# Reshaping a minibinder's interface with a Sphingomonadales ferredoxin

The target was a protein annotated as a ferredoxin from the bacterial order Sphingomonadales, possibly a single domain of it. Its binding site was a largely helical surface rich in leucine, isoleucine and alanine.

Target sequence: MKHCIDLCHDCHRVCLETLAHCLSLGGKHAEAGHINALLDCITTCSACVDLMTRNSPIHAQMCATCAEACRRCAESCEAMDDPQCRRCAEVCRACEASCREMGALAHHHA

Starting binder, 79 residues: MGEIILRAYEKLIEMRFRQIEYLLYTKENDKERIEELIEELEELIKRMKKRAGDSGFAKEFIERAQKRIAKIKELLKKN

Predicted complex (target, then binder):
Amino acid sequence: MKHCIDLCHDCHRVCLETLAHCLSLGGKHAEAGHINALLDCITTCSACVDLMTRNSPIHAQMCATCAEACRRCAESCEAMDDPQCRRCAEVCRACEASCREMGALAHHHA
Amino acid sequence: MGEIILRAYEKLIEMRFRQIEYLLYTKENDKERIEELIEELEELIKRMKKRAGDSGFAKEFIERAQKRIAKIKELLKKN
């Protein structure tokens, strides 16, 4: 769990940096789909850190959602020809994998 | 489309305020770093204003952010 918390914390920070970078560039970097993918990742990673840190009984469900947000953000960033976006995609892919593993626990609570 | 961009500026502004609050809370009291963050906030607000148009929600957010900045500047003067 601590490793996943660290990855979500890093992903949250990098996505915020990438959001600021993309807004400053404008054009296709500031298109709604891309910006929304970054915002979704920022929101879900922040929630994941909070829920996992206090061992909330619903953290696995949030991690499953976060994994999907990270996947979509990584795909969006990978479509950009931009070094900051490539770094963001790498961090998002690592976070996606970790959150996917944590999210597998959600299927045990239905 | 414009609403998503406004939400993005809101998020960036909120995070800068959290960074300042952290510095004030931890007694690190790095005045130079806090002043740098204030300059970044003012630039973000300027860009958000250009995008806000007639959005009442965005104007209200900007007004609150500007009041928060003024209060922080007063705290820095008092040491």
């Amino acid at each position: 769990m601590k490793h996943c918390i660290d990855l979500c914390h890093d992903c949250h920070r990098v996505c915020l940096e990438t959001l600021a970078h993309c807004l400053s560039l404008g054009g296709k970097h500031a298109e709604a789909g891309h910006i929304n993918a970054l915002l979704d990742c920022i929101t879900t990673c922040s929630a994941c850190v909070d829920l996992m840190t206090r061992n909330s009984p619903i953290h696995a469900q949030m991690c499953a959602t976060c994994a999907e947000a990270c996947r979509r953000c990584a795909e969006s960033c990978e479509a950009m020809d931009d070094p900051q976006c490539r770094r963001c995609a790498e961090v998002c892919r690592a976070c996606e994998a970790s959150c996917r593993e944590m999210g597998a626990l959600a299927h045990h609570h239905a | 489309m414009g609403e998503i961009i406004l939400r993005a500026y809101e998020k960036l502004i909120e995070m800068r305020f959290r960074q300042i609050e952290y510095l004030l809370y931890t007694k690190e009291n790095d005045k130079e770093r806090i002043e740098e963050l204030i300059e970044e906030l003012e630039e973000l607000i300027k860009r958000m204003k250009k995008r806000a148009g007639d959005s009442g929600f965005a104007k209200e957010f900007i007004e609150r952010a500007q009041k928060r900045i003024a209060k922080i500047k007063e705290l820095l003067k008092k040491n």

The starting binder met this surface through its first helix. Binder I4 lay against target A32, I35 and N36, while binder I5, A8 and Y9 gathered around target L23. Farther along, binder K11 touched target L39 and I42, binder L12 covered target L19 and A20, and binder M15 reached target L16.

All structures and binding effects described here were predicted by computation, and none was measured in a laboratory. Each round tested substitutions in the best binder so far, called the parent, and only a variant that outperformed the parent replaced it.

## The middle of the first helix

Round 1 combined A8R, Y9M and L12F, and predicted binding was greatly reduced. In the parent, A8 had faced target L19, L23 and L39, Y9 had rested on target L23, and L12 had covered target L19 and A20. The variant could not be placed reliably, so its contacts were unknown. A long, charged arginine probably fitted poorly among three leucines, although any of the substitutions could have contributed.

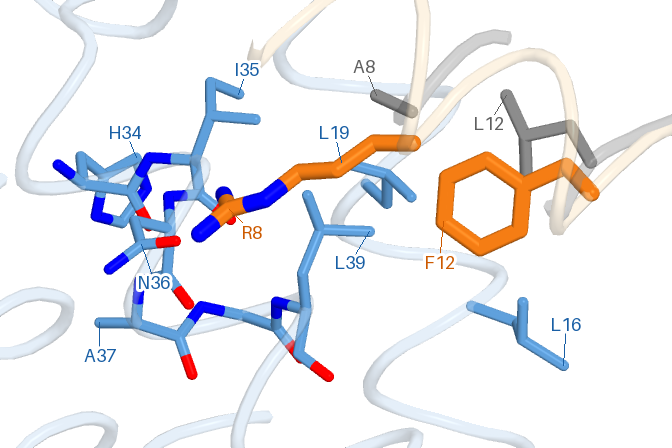
A8R and L12F are laid onto the parent's pose, with old side chains gray, new ones orange, and target residues including L16, L19, I35 and L39 blue. These views use one predicted model apiece and draw its polar contacts as dashes; the text counts only contacts that most of the models share.

Round 2 tried A8E, L12K and R47D, and predicted affinity fell sharply. Two nonpolar contact residues became charged, while position 47, which had only grazed target S24, reversed its charge. No dependable pose emerged. Burying a charge strips away its water, and the target's leucines would presumably have offered little in return.

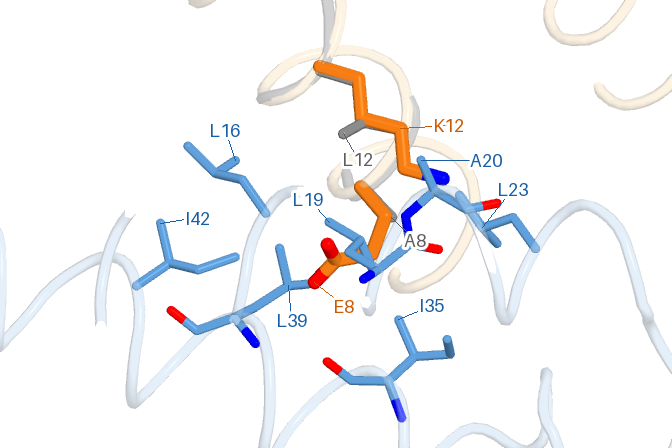
A8E and L12K are overlaid on the parent's pose near target L19, A20, L23 and L39.

Round 3 made the single substitution L12A, which greatly improved predicted binding. Leucine had touched target L19 and A20, whereas alanine touched only A20, and the binder shifted. Binder R16 formed a salt bridge with target E17, Y9 gained a hydrogen bond to the backbone of target L23, and I5 moved from target L23 to A32. Binder I4 lost its packing against target I35 and N36.

The leucine had apparently held the helix away from a better fit, suggesting that even a hydrophobic residue facing a hydrophobic patch can be too large. L12A was carried forward.

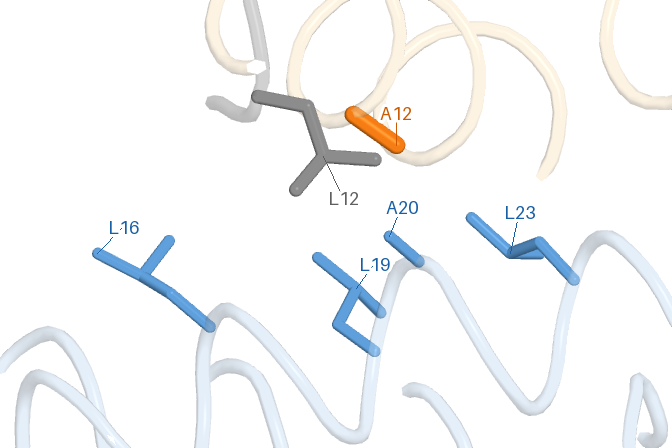
L12A is shown with target L16, L19, A20 and L23.

## The second helix and the flanks of the first

Round 4 introduced R47F, which was predicted to impair binding severely. In the shifted parent, this second-helix arginine lay along target S24, L25 and G26 and hydrogen-bonded to the backbone of the first two. The variant had no reliable pose. A rigid, nonpolar ring may have been ill suited to the exposed backbone at the end of a target helix.

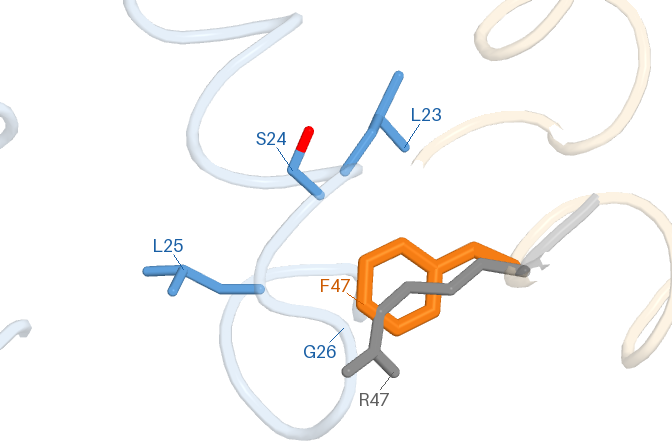
R47F is laid onto the parent's pose beside target L23, S24, L25 and G26.

Round 5 brought together I4S, A8N and Y9D, and predicted affinity was much lower. Binder A8 and Y9 had both contacted target L23, while I4 had only skimmed target N36 and L39. The new contacts could not be established. Making all three positions more polar probably left the target's hydrophobic surface without a matching partner.

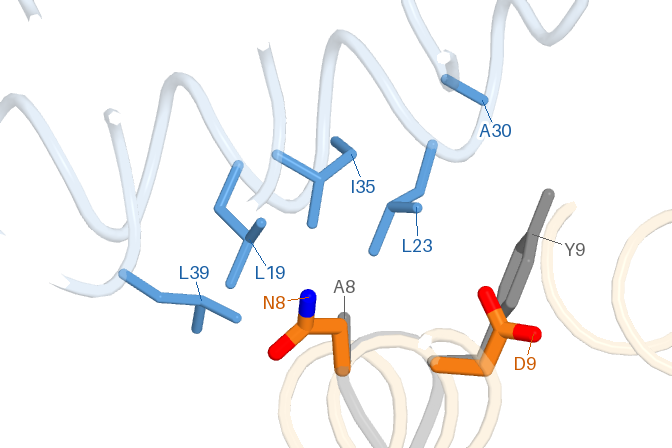
A8N and Y9D are superimposed on the parent's pose near target L19, L23, I35 and L39.

Round 6 tested M15F, and predicted affinity increased. Phenylalanine contacted target L16 and E17, just as methionine had. Elsewhere, binder A8 gained contact with target L39 and binder A12 with target L19, while R47 lost contact with target G26. The broader, less flexible side chain may have seated the helix more snugly. M15F joined L12A in the parent.

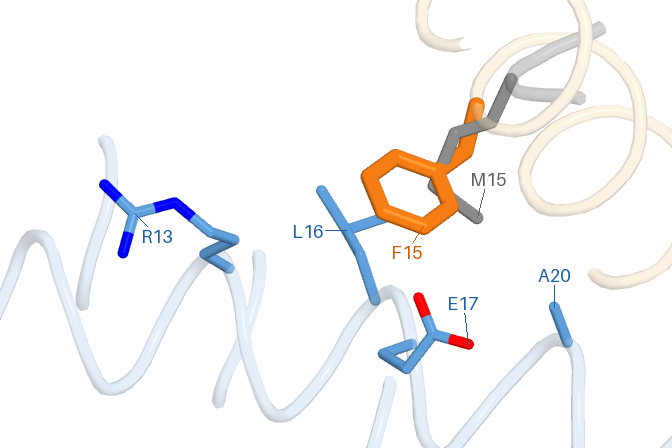
M15F is shown with target R13, L16, E17 and A20.

Round 7 combined I4N, E43R and L44R, a set expected to hurt binding badly. In the parent, E43 had rested on target S24 and L44 on target L23, with I4 making only light contact. No trustworthy pose was found. Replacing a leucine-to-leucine contact with a charge was one plausible cause, and crowding two more arginines near binder R47 was another.

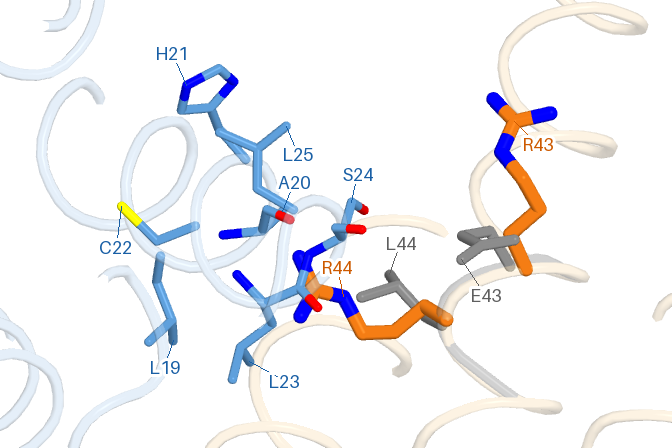
L44R and E43R are laid onto the parent's pose near target A20, L23 and S24.

Round 8 tried R47K, and predicted binding was essentially unchanged. Lysine kept the contact with target S24 but lacked arginine's hydrogen bonds to the backbone of target S24 and L25. Those bonds therefore seemed dispensable, and the earlier phenylalanine result more likely reflected its shape or lack of charge. The parent kept R47.

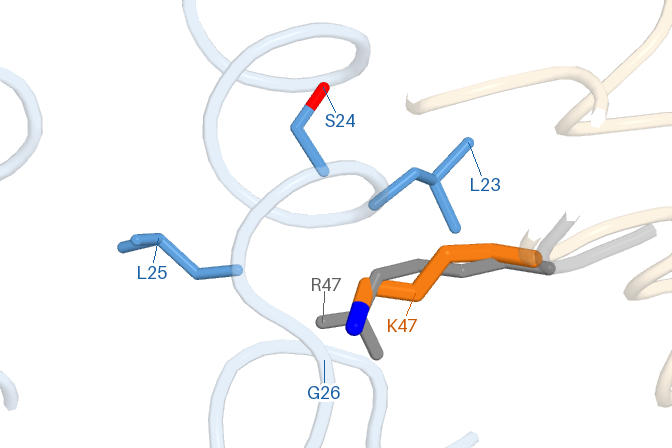
R47K is shown beside target L23, S24, L25 and G26.

## The surface around target A20 and L23

Round 9 made the substitution Y9F, which left predicted affinity about the same. Both rings lay against target L23. Since phenylalanine is tyrosine without its hydroxyl, that group appeared to add little in this parent. Y9 stayed.

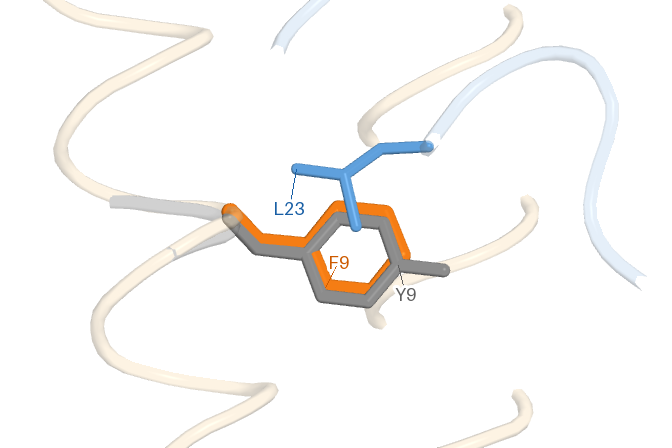
Y9F is shown with target L23.

Round 10 tested L44Y, and predicted binding was strongly reduced. Leucine had contacted target L23, but tyrosine met target A20 instead. Binder A12 lost both target L19 and A20, and A8 lost target L39, although I4 gained target I35 and N36. The larger ring seemed to have displaced the middle of the first helix, a cost that new contacts near its end did not repay.

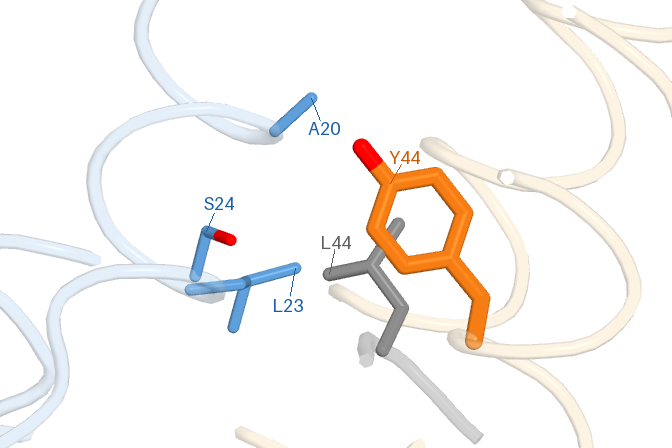
L44Y is shown with target A20, L23 and S24.

Round 11 introduced Y9D alone, and predicted affinity decreased steeply. The ring that had covered target L23 gave way to a short, charged side chain, and the binder could no longer be positioned with confidence. Set beside the neutral result for phenylalanine, this suggested that position 9 needed its nonpolar surface. Y9D might also have been enough to explain round 5.

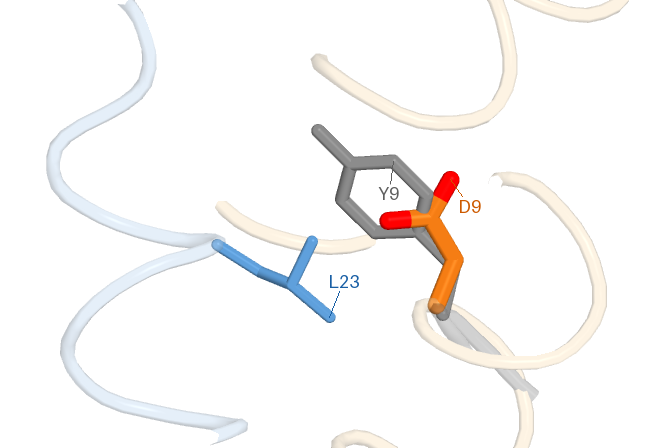
Y9D is overlaid on the parent's pose next to target L23.

Round 12 tried A12N, which was predicted to weaken binding greatly. Alanine's methyl group had fitted against target L19 and A20, and the variant yielded no credible pose. Both nonpolar leucine and polar asparagine had now fared far worse than alanine. Limited room was the simplest shared explanation, with burial of an amide a possible extra penalty.

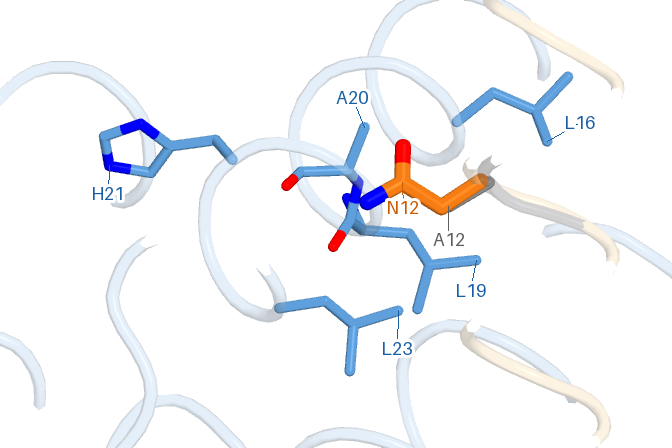
A12N is laid onto the parent's pose near target L16, L19, A20 and L23.

## The start of the first helix

Round 13 combined M1S, A8G and K11T, and predicted binding improved. Serine lightly touched target A32, where methionine had made no lasting contact. Glycine exchanged alanine's packing on target L39 for glancing contacts with target L19, L23, I35 and L39. Threonine kept lysine's contacts with target L19 and L39 but lost L16.

Meanwhile, binder I4 settled against target A32, I35 and N36. Smaller side chains may have let this end of the helix approach more closely, though no single substitution could be credited. All three were carried forward.

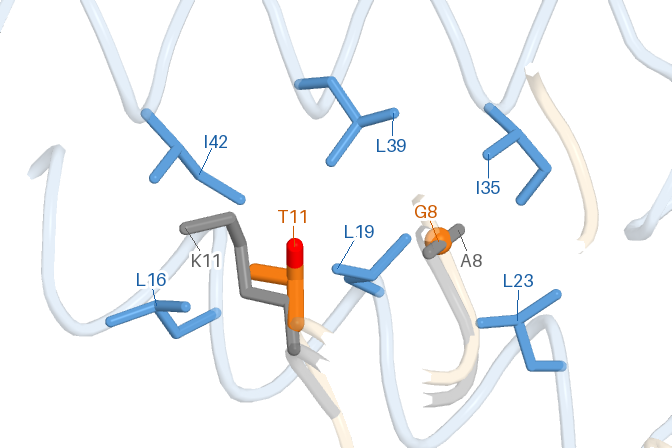
K11T and A8G are shown with target L16, L19, L23, I35 and L39.

Round 14 tested I4Q, and predicted affinity was lower. Of isoleucine's three target partners, A32, I35 and N36, glutamine retained only N36. The two lost partners were the nonpolar ones, which suggested that a branched hydrocarbon suited this patch better than an amide. The parent kept I4.

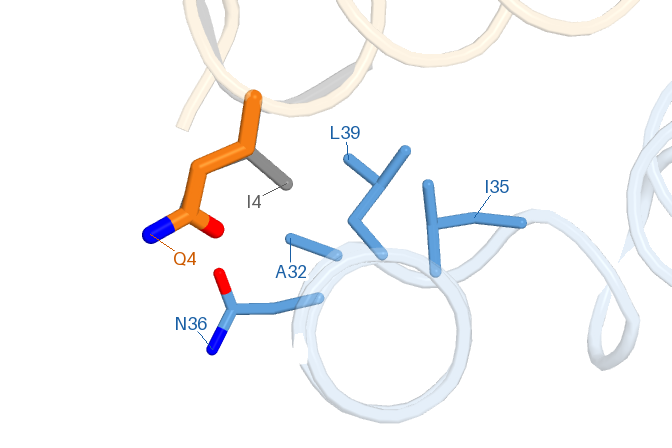
I4Q is shown with target A32, I35, N36 and L39.

## The rim near target S24

Round 15 introduced E10Q, E43T and G56P, which together were expected to help binding. Threonine contacted target S24 as glutamate had, and positions 10 and 56 made no persistent target contact before or after. Binder L44 gained contact with target S24, and R51 formed a hydrogen bond to the backbone of target A30. R47 lost its packing on target S24 but recovered a hydrogen bond to the backbone of target L25.

A shorter residue at 43 may have helped the second helix settle. However, the contacts could not separate that from the removal of two negative charges or from a proline restricting the backbone in the third helix. All three substitutions entered the parent.

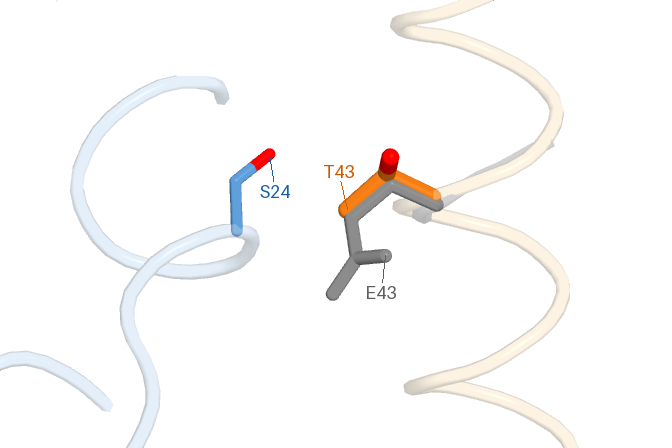
E43T is shown beside target S24.

Round 16 combined R7K, Y9F and R47K, with no appreciable change in predicted binding. Position 7 still lay against target L39 and position 9 against target L23. At 47, arginine's backbone hydrogen bonds gave way to faint contacts with target L23, S24 and L25. Each substitution preserved a positive charge or an aromatic ring, which probably explained the tolerance. None was kept.

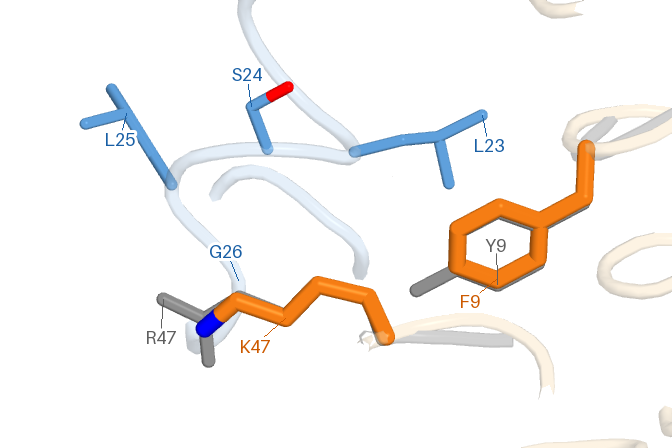
R47K and Y9F are shown with target L23, S24, L25 and G26.

Round 17 tried R47K alone in this parent, and predicted affinity held roughly steady. Lysine again rested on target S24 without arginine's two backbone hydrogen bonds. As in round 8, a long, flexible, positive side chain seemed sufficient, and the parent was retained.

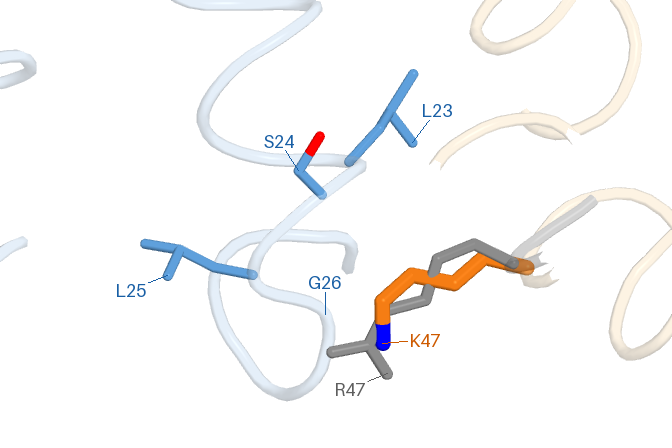
R47K is shown near target L23, S24, L25 and G26.

## Along the face of the first helix

Round 18 made the substitutions G8F, F15H and Q19H, and predicted binding dropped markedly. Binder G8 had sat close to target L19, L23, I35 and L39, F15 had covered target L16 and E17, and Q19 had just reached target E17. The variant's placement was too uncertain to interpret. A phenyl ring probably lacked room at position 8, though the two histidines could also have contributed.

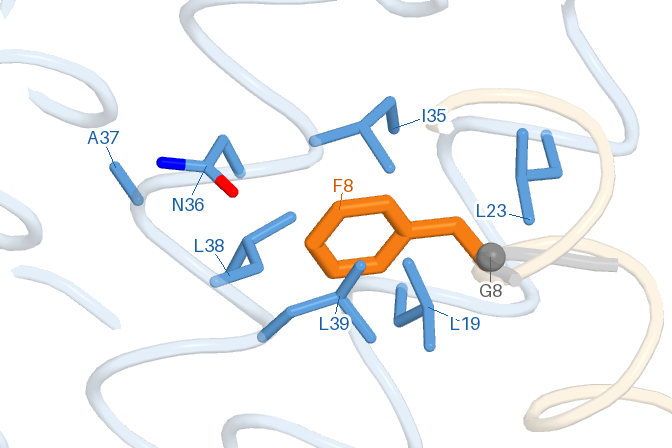
G8F is laid onto the parent's pose among target L19, L23, I35 and L39.

Round 19 tested Y9F by itself, and predicted binding was effectively unaltered. Either ring contacted target L23, again suggesting that the hydroxyl was optional. Tyrosine remained in place.

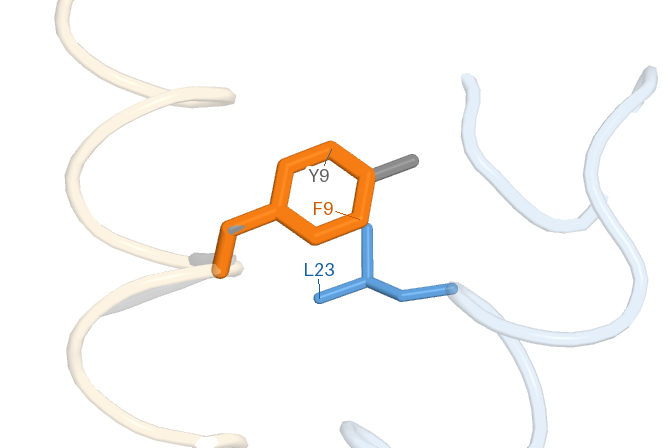
Y9F is shown next to target L23.

## The whole interface

The best design was the parent established in round 15. It carried M1S, A8G, E10Q, K11T, L12A, M15F, E43T and G56P, and its predicted binding was far better than that of the starting binder.

Final binder sequence: SGEIILRGYQTAIEFRFRQIEYLLYTKENDKERIEELIEELETLIKRMKKRAGDSPFAKEFIERAQKRIAKIKELLKKN

Its interface was modelled with confidence. The first helix ran across the target's hydrophobic surface, from binder I4 and I5 on target A32 and I35 to binder F15 and R16 at target E17. The second helix lined the rim with T43, L44, R47 and R51.

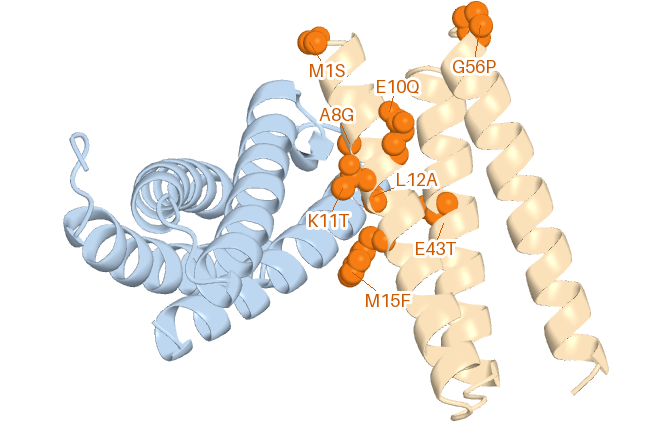
The whole final complex is shown with the target pale blue, the binder pale orange, and side chains that differ from the start as orange spheres.

For this target, the predictions favored small residues in the middle of the binder's first helix, flanked by larger hydrophobic ones. Alanine at 12, facing target L19 and A20, gave the clearest gain. Position 8 accommodated alanine or glycine, and every variant with something larger there fared poorly, although each carried other substitutions too. Around this center, the favored residues were isoleucine at 4 against target A32 and I35, tyrosine or phenylalanine at 9 and leucine at 44 against target L23, and phenylalanine at 15 against target L16 and E17.

At the edges, the predictions accepted either arginine or lysine at 47. The threonines at 11 and 43 were supported only as members of groups, and the polar contacts of binder R16 and R51 were never tested directly. The changes to avoid, according to the predictions, were added bulk at 12 and probably 8, a polar side chain at 4, an acidic one at 9, and an aromatic ring at 44 or 47.